User: How does an antibody grip a site where greasy side chains lie among lysines, acidic residues and exposed loop backbone? It has to cover the hydrophobic surface without stranding polar groups. My target is the protein with UniProt accession Q2FT37, and the binder is an antibody Fv.

Target sequence: MGHHLKRVVSPKSWGIPRKTDKFVTKTSPGPHNKNALPIVVWARDQMGIVRNMKEAKHVLREREIIVNGRPVRHPDMGIGIFDIVSIPKSGKHYRILRDKKGRHVTIPIDEDAASSRLVKITNKTIVKGGRIQLNLRDGSNVLTDKQYKSGDSIVLSLKEGQKNEIIDHFPFQPGNMAMIIGGKHSGVVGRIIEHIPVPGSLPNRVILKDESSGESFETIDEYVVMVGRESPAIDRWGIEE

Starting Fv: VH: QVQLVQSGAEVKKPGASVKVSCKASGYTFTGYYMHWVRQAPGQGLEWVGWINPLSGGTFYAQKFQGRVTMTRDTSISTAYMELSRLRSDDTAVYYCAREYDFYRGYMDYWGRGTLVTVSS VL: QAVLTQPPSVSGAPGQRVTISCTGSSSNIGADGDVHWYQQLPGTAPKLLIYGNSNRPSGVPDRFSGSKSGTSASLAITGLQAEDEADYYCQSFDKSLTGYVFGGGTQLTVL

The predicted pose of the binder on its target:
């Protein structure tokens, strides 16, 4: 059982050098694919809140760290952008974001901000009874009676008794604000100009305008996360321009 | 032997700013959150905020949002609290205090305090 | 005023037992919030006395004990001694205020 943090080339999003290494690290367990940050790397190396793996395992076994409303038990569970990390007994809450250089950053937030999370819909499935299951980028699922589209973002409640209720929605459409979470434009906030469907298995293309520079750029739809509508909602997430 | 050595007393006029320092020794500075707590003369304790010295992340009590800035210099193991637009009711002893267990939220070692007097 | 309510003063004779209450609400102690206690001798900084409701740090005598129930906590001091004369503060986290909160303090007098 590999309990030690391997000395490997980390994803750019971890905010540590990605210099070459002969061995590629296996994708971290949990959501957010290979860009996921292991909770132990976050707690020990980024935050300094545990001193070693023994302390990390103890804290996790005691269920002291909550990610998106659920206790984390394993030090290699991955966290990623827009995740909410809470330490309830000391009232510390964080949102995982990216800076302008595409690196993961951790933003301290208050209890109200920690009571909901932003998540992208990756696809949907019709389940028994004709209900719609939304499959989310973080690997979780939500049932709904309403129509949402792949590529949209939703805001889910984390409040006791209201967990996973959809409390807001940001459609993937021209004019709305998005954040880029991968590729060379990672960390950029821009406004959707055009969605260009591509036939077959190739990624769809998205053209955005970087609001800070005024320059247009292209990325793929996989890297686009809606963070607002036409009017600014980006202050809500602590994103820098 | 954990020690938190704070800067000396300050006398300020209303509207000015003050910056109090807290130099840590006897432990790994970046491994523990640092809190700031104040105590007005003859009054109880009031929490101002915390800083994570490793990440530089801060969180302030609502009352002080927009007036307080907490920083640190890890090369000299020193935390700072700056309070701006001072008023007479900011007169207090300002303590730095180390948080030992990040998940329980208690302060195991305290500085001796820095008296800040705000008077016209 | 104070989010956590403590009696302003308590007194006891040497050797006696005293208790100091700390009454909170559903937004702090009642929300599974830990309670911590500090002793402040005259002219000095606060000193940690009890953490995590009932744990004593090294160097704190076992005549100090803490407990928590519902929305309230209690500090008990047995075998009262002259050097126990101090101010005592409880502390917790309050979800509504989104901050750390202290009790108003209790002045203990040893008769």
């Amino acid at each position: 059982m590999g309990h030690h943090l391997k000395r490997v080339v980390s994803p750019k999003s971890w905010g540590i050098p990605r210099k070459t290494d002969k061995f590629v690290t296996k994708t971290s367990p949990g959501p957010h694919n290979k860009n996921a940050l292991p909770i132990v790397v976050w707690a020990r190396d980024q935050m300094g809140i545990v001193r070693n793996m023994k302390e990390a395992k103890h804290v996790l076994r005691e269920r002291e760290i909550i990610v998106n409303g659920r206790p984390v038990r394993h030090p290699d569970m991955g966290i990623g952008i827009f995740d909410i990390v809470s330490i309830p007994k000391s009232g510390k809450h964080y949102r995982i974001l990216r800076d302008k250089k595409g690196r993961h950053v951790t933003i301290p937030i208050d209890e109200d901000a920690a009571s909901s999370r932003l998540v992208k819909i990756t696809n949907k499935t019709i389940v028994k009874g004709g209900r719609i299951q939304l499959n989310l980028r973080d690997g979780s699922n939500v049932l709904t009676d309403k129509q949402y589209k792949s590529g949209d973002s939703i805001v889910l409640s984390l409040k006791e008794g209201q967990k996973n209720e959809i409390i807001d929605h940001f459609p993937f459409q021209p004019g709305n604000m998005a954040m880029i979470i991968g590729g060379k434009h990672s960390g950029v906030v821009g406004r959707i100009i055009e969605h260009i469907p591509v036939p077959g298995s190739l990624p769809n293309r998205v053209i955005l305008k970087d609001e800070s520079s005024g320059e247009s750029f292209e990325t793929i739809d996989e890297y686009v996360v809606m963070v607002g509508r036409e009017s600014p909602a980006i202050d809500r997430w602590g994103i820098e321009e | 032997q954990v020690q938190l050595v704070q800067s000396g007393a300050e006398v300020k006029k209303p509207g000015a700013s003050v910056k109090v320092s807290c130099k840590a020794s006897g432990y790994t500075f970046t491994g523990y959150y640092m809190h700031w707590v104040r105590q007005a003369p003859g009054q109880g304790l009031e929490w101002v905020g915390w800083i994570n010295p490793l990440s530089g992340g801060t969180f302030y009590a609502q009352k002080f949002q927009g007036r307080v800035t907490m920083t640190r210099d890890t090369s000299i193991s020193t935390a700072y609290m700056e309070l701006s637009r001072l008023r007479s009711d900011d007169t207090a002893v300002y303590y730095c205090a180390r948080e030992y267990d990040f998940y329980r939220g208690y302060m195991d070692y305290w500085g001796r305090g820095t008296l800040v007097t705000v008077s016209s | 005023q104070a989010v956590l309510t403590q009696p302003p003063s308590v007194s006891g004779a040497p050797g006696q037992r005293v208790t100091i209450s700390c009454t909170g609400s559903s937004s702090n102690i009642g929300a599974d919030g830990d309670v911590h206690w500090y002793q402040q001798l005259p002219g000095t900084a606060p000193k940690l006395l009890i953490y995590g409701n009932s744990n004593r740090p090294s160097g704190v005598p076992d005549r100090f004990s803490g407990s928590k129930s519902g929305t309230s906590a209690s500090l008990a001091i047995t075998g009262l001694q002259a050097e126990d004369e101090a101010d005592y503060y409880c502390q917790s986290f309050d979800k509504s205020l989104t901050g750390y909160v202290f009790g108003g303090g209790t002045q203990l007098t040893v008769l």

Expert: The structures and binding outcomes here all come from computational prediction, not measurement. Numbering is sequential along each chain; HC and LC mark the binder's heavy and light chains, and residues without either label belong to the target.

At the start, HC Phe102 lies against Ile49, Val59 and Ile87, while HC Glu99 forms a salt bridge with Lys92. The LC meets Ser90, Gly91, Asp110 and Glu111. Each candidate is made from the incumbent, the best design so far, and compared with it.

User: What's the binding verdict on LC phenylalanine 93 to tryptophan?

Expert: Unfavorable: predicted binding is far weaker. LC Phe93, in the third LC binding loop, rests on Ser90 and Gly91. With tryptophan there is no reliable pose from which to read contacts. The double ring may be too bulky here, and the starting design stays.

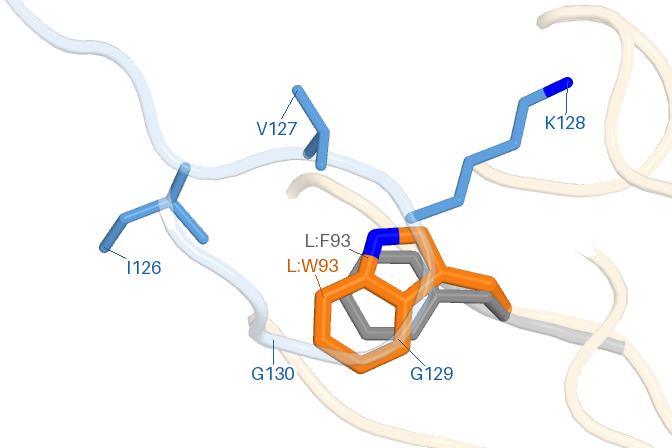
LC phenylalanine 93 to tryptophan, with the old binder overlaid on the new pose, the old side chain gray, the new one orange and target residues Ile126 to Gly130 blue. Each close-up shows one of several predicted models, with close polar atoms joined by dashes; the text counts only contacts that most of the models share.

User: Does LC phenylalanine 93 to tyrosine strengthen the binder's hold?

Expert: Yes, predicted binding is far stronger, and this candidate becomes the incumbent. The ring still touches Ser90 and Gly91, and now also packs against Glu111 and hydrogen-bonds to it. LC Thr98 reaches Glu111 too, while LC Lys95 loses its salt bridge there. The added hydroxyl probably gives the carboxylate a partner while preserving the ring's fit.

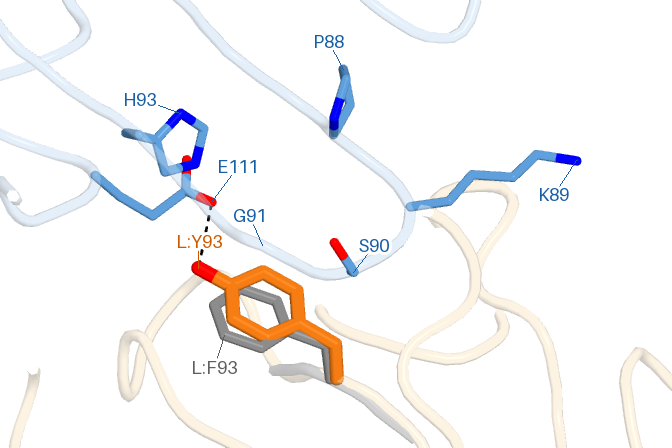
LC phenylalanine 93 to tyrosine, with target residues including Ser90, Gly91 and Glu111.

User: Categorise LC tyrosine 93 to leucine: affinity-enhancing, affinity-reducing or affinity-neutral.

Expert: Strongly affinity-reducing in the prediction, so tyrosine stays. Leucine has neither the flat ring nor the hydroxyl with which LC Tyr93 meets Ser90, Gly91 and Glu111. That may explain the drop, though the new pose is too uncertain to tell.

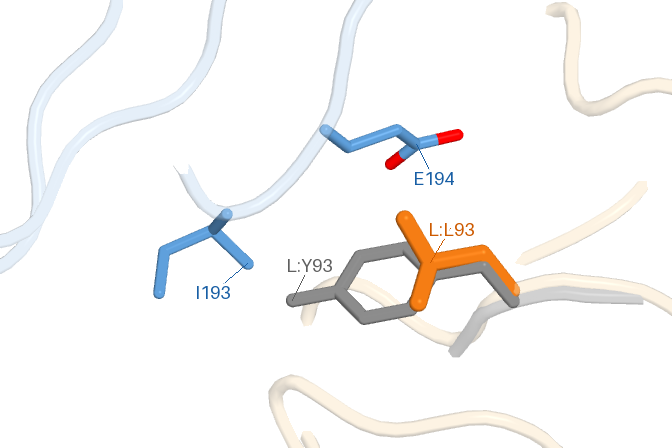
LC tyrosine 93 to leucine, with the old binder overlaid on the new pose and target Ile193 and Glu194 drawn.

User: Hypothetically, would LC glycine 33 to phenylalanine make binding worse or better?

Expert: Slightly better, as modelled, and the swap is carried forward. LC Gly33, in the first LC loop, has no consistent target contact, whereas phenylalanine lies against Lys89. LC Tyr93 also trades its packing on Ser90 for a hydrogen bond to the Gly91 backbone. Lysine has a long hydrocarbon stem, and covering it with a ring could account for the small gain.

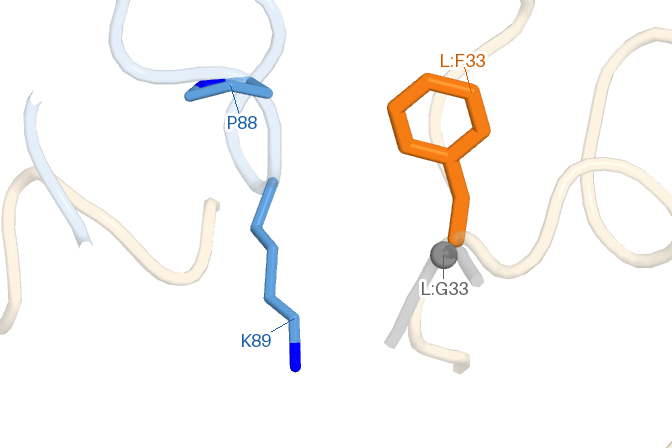
LC glycine 33 to phenylalanine, with target Pro88 and Lys89.

User: Evaluate LC phenylalanine 33 to glutamate: better binder, worse binder or equivalent?

Expert: A far worse binder by prediction, so phenylalanine remains. The ring that touches Lys89 is gone, and no dependable pose emerges. Losing it seems insufficient as an explanation, since glycine is only slightly behind phenylalanine. An extra negative charge beside LC Asp32 may be unwelcome, even with a lysine nearby.

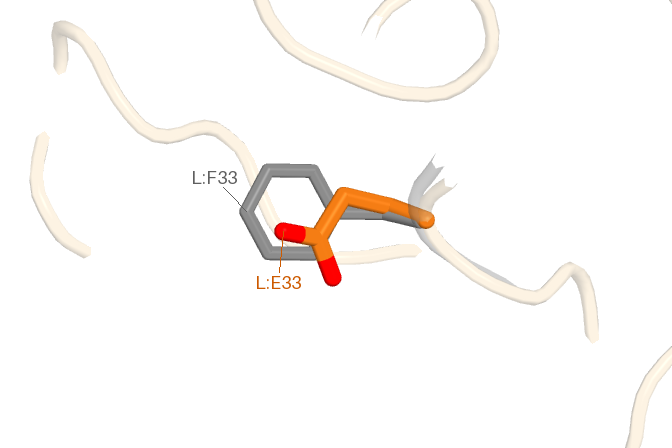
LC phenylalanine 33 to glutamate, with the old binder overlaid on the new pose and no target residue near enough to draw.

User: Should I worry about what HC tyrosine 103 to methionine does to binding?

Expert: No, it is predicted to leave binding about the same, and the incumbent stands. HC Tyr103, in the third HC loop, touches Val59 and Glu64. Flexible methionine keeps both and reaches Ile65 and Ile87, with its backbone bonded to that of Ser90. However, HC Tyr33 leaves Ile49 and HC Phe102 leaves Val59 while gaining Lys92 and Tyr94, so the packing may simply be redistributed.

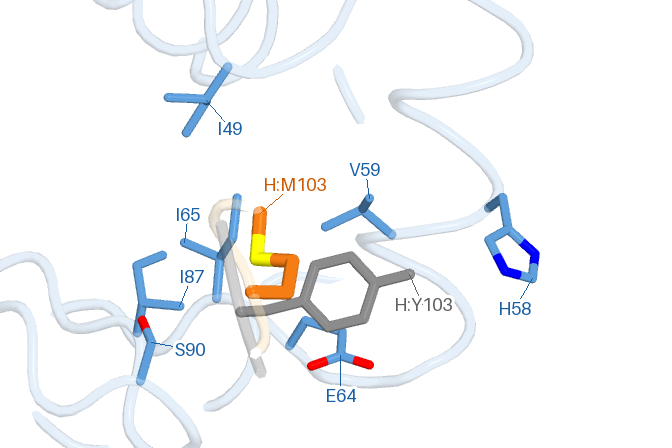
HC tyrosine 103 to methionine, with target residues including Val59, Glu64, Ile65 and Ile87.

User: What's the verdict on HC tyrosine 103 to tryptophan?

Expert: Favorable: stronger predicted binding, and a new incumbent. Beyond tyrosine's contacts with Val59 and Glu64, tryptophan spreads over Ile49, Val50, Ile65 and Ile87, and its backbone bonds to Ser90. HC Arg104 gains a salt bridge with Glu64 and HC Phe59 reaches Pro108, while HC Tyr32 loses Arg51. A broad ring is chemically suited to this mostly hydrophobic patch, but the contacts alone do not establish why the candidate improves.

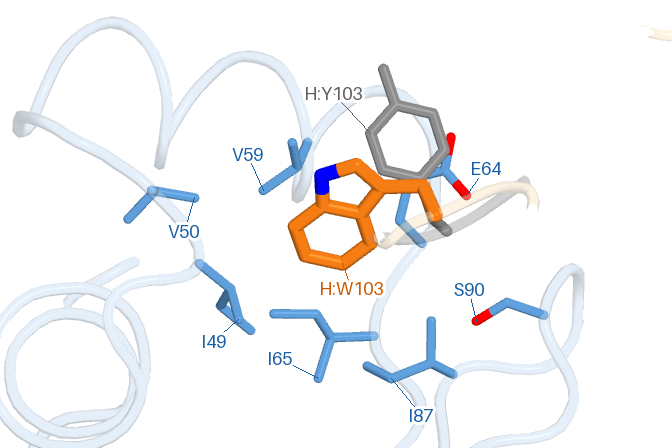
HC tyrosine 103 to tryptophan, with target residues including Ile49, Val50, Val59, Glu64, Ile65 and Ile87.

User: Does LC aspartate 32 to tryptophan strengthen the hold on the target?

Expert: No, computed binding stays roughly where it is, and aspartate is kept. LC Asp32, in the first LC loop, makes a salt bridge and a backbone hydrogen bond with Lys89; tryptophan finds no lasting contact. The bridge from HC Arg104 to Glu64 also disappears. These losses cost surprisingly little, perhaps because water competes well for such charged groups.

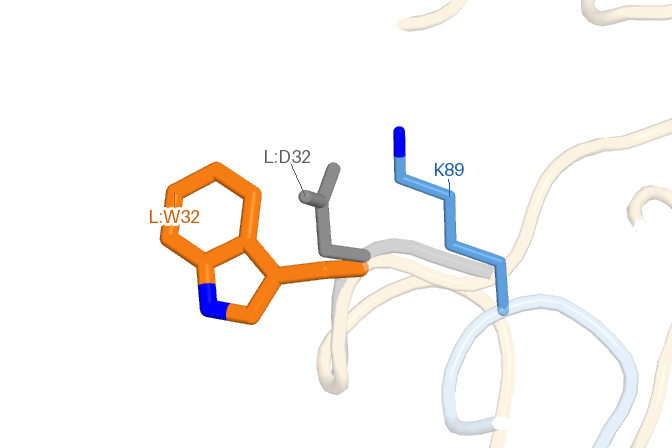
LC aspartate 32 to tryptophan, with target Lys89.

User: Is HC tryptophan 103 to serine affinity-enhancing, affinity-reducing or affinity-neutral?

Expert: Affinity-neutral, as predicted here, so tryptophan stays. Serine gives up the hydrophobic contacts but hydrogen-bonds to Glu64 and keeps the backbone bond to Ser90, while HC Tyr33 returns to Ile49. A polar bond and shifts among the neighbors may compensate. A large side chain is apparently not required at this position.

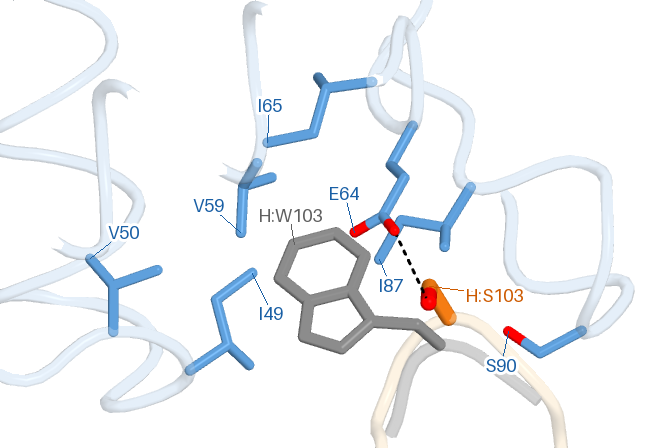
HC tryptophan 103 to serine, with target residues including Ile49, Glu64 and Ser90.

User: Would HC leucine 54 to isoleucine make this binder worse or better?

Expert: Neither, in the prediction, and leucine remains. HC Leu54, in the second HC loop, rests on Met47. Isoleucine keeps that contact and adds Gly48, while HC Trp103 loses Val50. The two similarly sized, greasy side chains probably do much the same job.

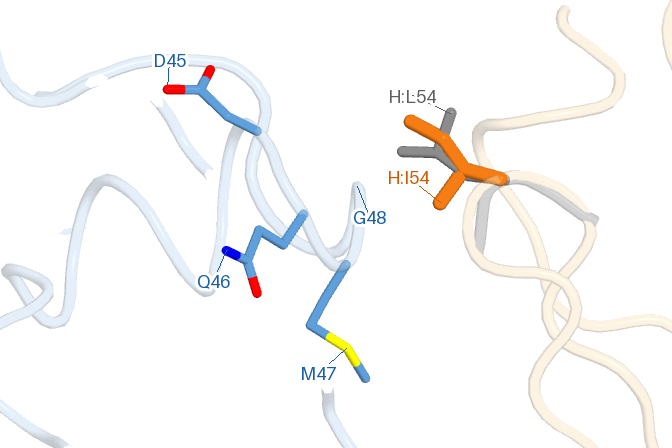
HC leucine 54 to isoleucine, with target Asp45, Gln46, Met47 and Gly48.

User: Evaluate LC lysine 95 to arginine together with LC threonine 98 to serine: better, worse or equivalent?

Expert: A slightly better binder is predicted, and both swaps enter the incumbent. They sit in the third LC loop, where arginine touches Glu111 just as lysine does. Serine keeps threonine's contact with Asp110 but replaces its packing on Glu111 with a hydrogen bond to that residue's backbone. HC Trp103 loses Val50. The new bond may help, but neither swap is tested alone, so neither can take the credit.

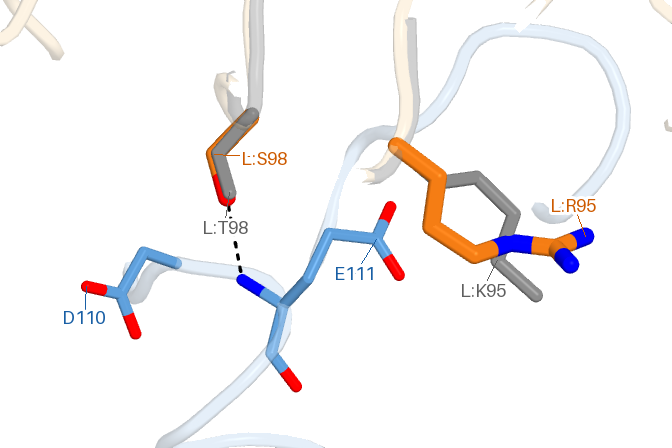
LC lysine 95 to arginine and LC threonine 98 to serine, with target Asp110 and Glu111.

User: Is LC arginine 95 to tyrosine anything to worry about?

Expert: No, it is expected to leave binding about level, and arginine stays. Tyrosine lies against Glu111 as arginine does, suggesting that positive charge is dispensable here. Elsewhere, LC Tyr100 gains packing on Ser90, while HC Trp103 loses its backbone bond there and HC Phe102 leaves Tyr94.

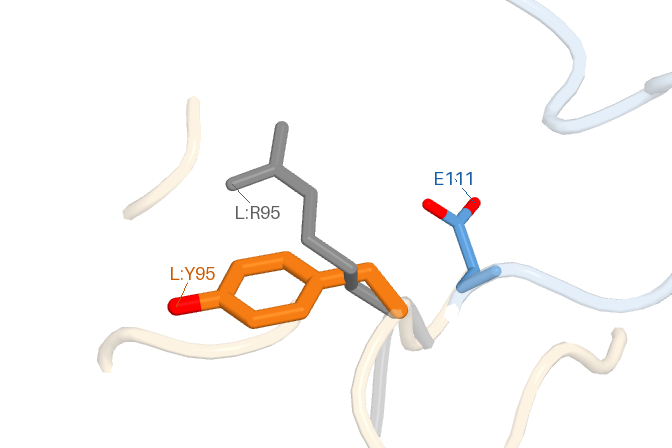
LC arginine 95 to tyrosine, with target Glu111.

User: What's the binding verdict on HC tryptophan 103 to isoleucine?

Expert: Indifferent: no real predicted change, so the incumbent holds. Isoleucine keeps Glu64 and the Ser90 backbone bond and touches Lys89, but gives up Ile49, Val59, Ile65 and Ile87. HC Phe102 shifts from Lys92 and Tyr94 to Val50 and Val59, and HC Tyr33 regains Ile49. Neighboring rings seem able to cover part of the vacated patch.

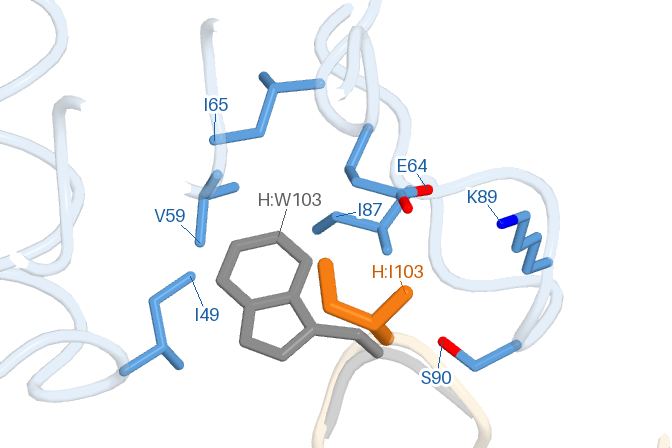
HC tryptophan 103 to isoleucine, with target residues including Val59, Glu64, Lys89 and Ser90.

User: Does HC glycine 57 to isoleucine strengthen binding?

Expert: No, modelled binding is about unchanged, and glycine stays. HC Gly57, in the second HC loop, only grazes Pro108, whereas isoleucine meets Met47, Thr106 and Pro108. But HC Trp50 loses Tyr94 and Pro108, and HC Phe59 also leaves Pro108. The new side chain may be displacing packing the binder already has.

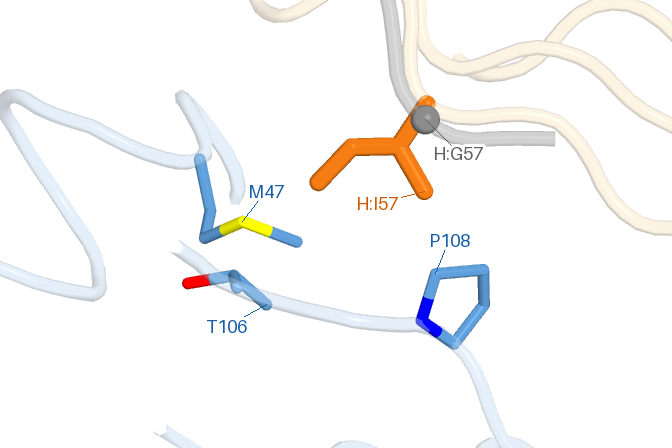
HC glycine 57 to isoleucine, with target Met47, Thr106 and Pro108.

User: Which design is best overall?

Expert: The one combining HC Trp103 with LC Phe33, LC Tyr93, LC Arg95 and LC Ser98. It is predicted to bind far better than the start, with a confidently modelled interface.

Its sequence: VH: QVQLVQSGAEVKKPGASVKVSCKASGYTFTGYYMHWVRQAPGQGLEWVGWINPLSGGTFYAQKFQGRVTMTRDTSISTAYMELSRLRSDDTAVYYCAREYDFWRGYMDYWGRGTLVTVSS VL: QAVLTQPPSVSGAPGQRVTISCTGSSSNIGADFDVHWYQQLPGTAPKLLIYGNSNRPSGVPDRFSGSKSGTSASLAITGLQAEDEADYYCQSYDRSLSGYVFGGGTQLTVL

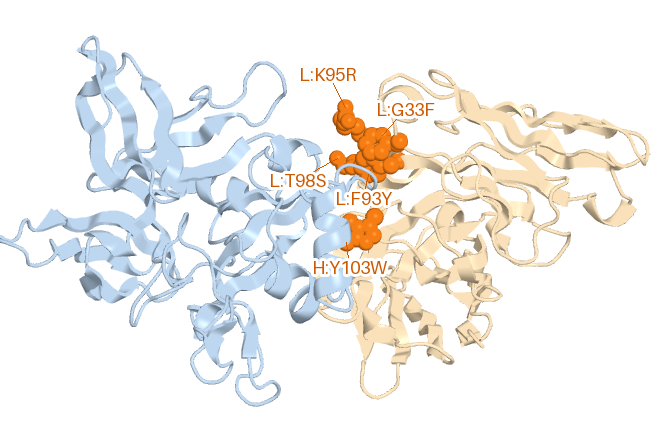
The whole final complex, with the target pale blue, the binder pale orange and side chains that differ from the start as orange spheres.

User: So what does this target want from a binder?

Expert: The predictions favor a grip centered on Lys89 through Lys92. HC Glu99 pairs with Lys92, LC Tyr100 and the HC Phe102 backbone hydrogen-bond to Ser90 and Lys92, and HC Tyr33, HC Trp50 and HC Phe59 add aromatic packing nearby. These positions are not varied, so their importance is inferred from contacts.

The clearest preference is LC Tyr93, a single ring with a hydroxyl for Glu111. Smaller predicted gains come from LC Phe33 against Lys89, and from LC Arg95 and LC Ser98 together beside Asp110 and Glu111. HC position 103 favors tryptophan over tyrosine, though serine and isoleucine do about as well as tryptophan, and HC position 54 accepts leucine or isoleucine against Met47.

Extra bulk at LC position 32 or HC position 57 brings no computed benefit. The predictions argue most strongly against tryptophan or leucine at LC position 93 and glutamate at LC position 33.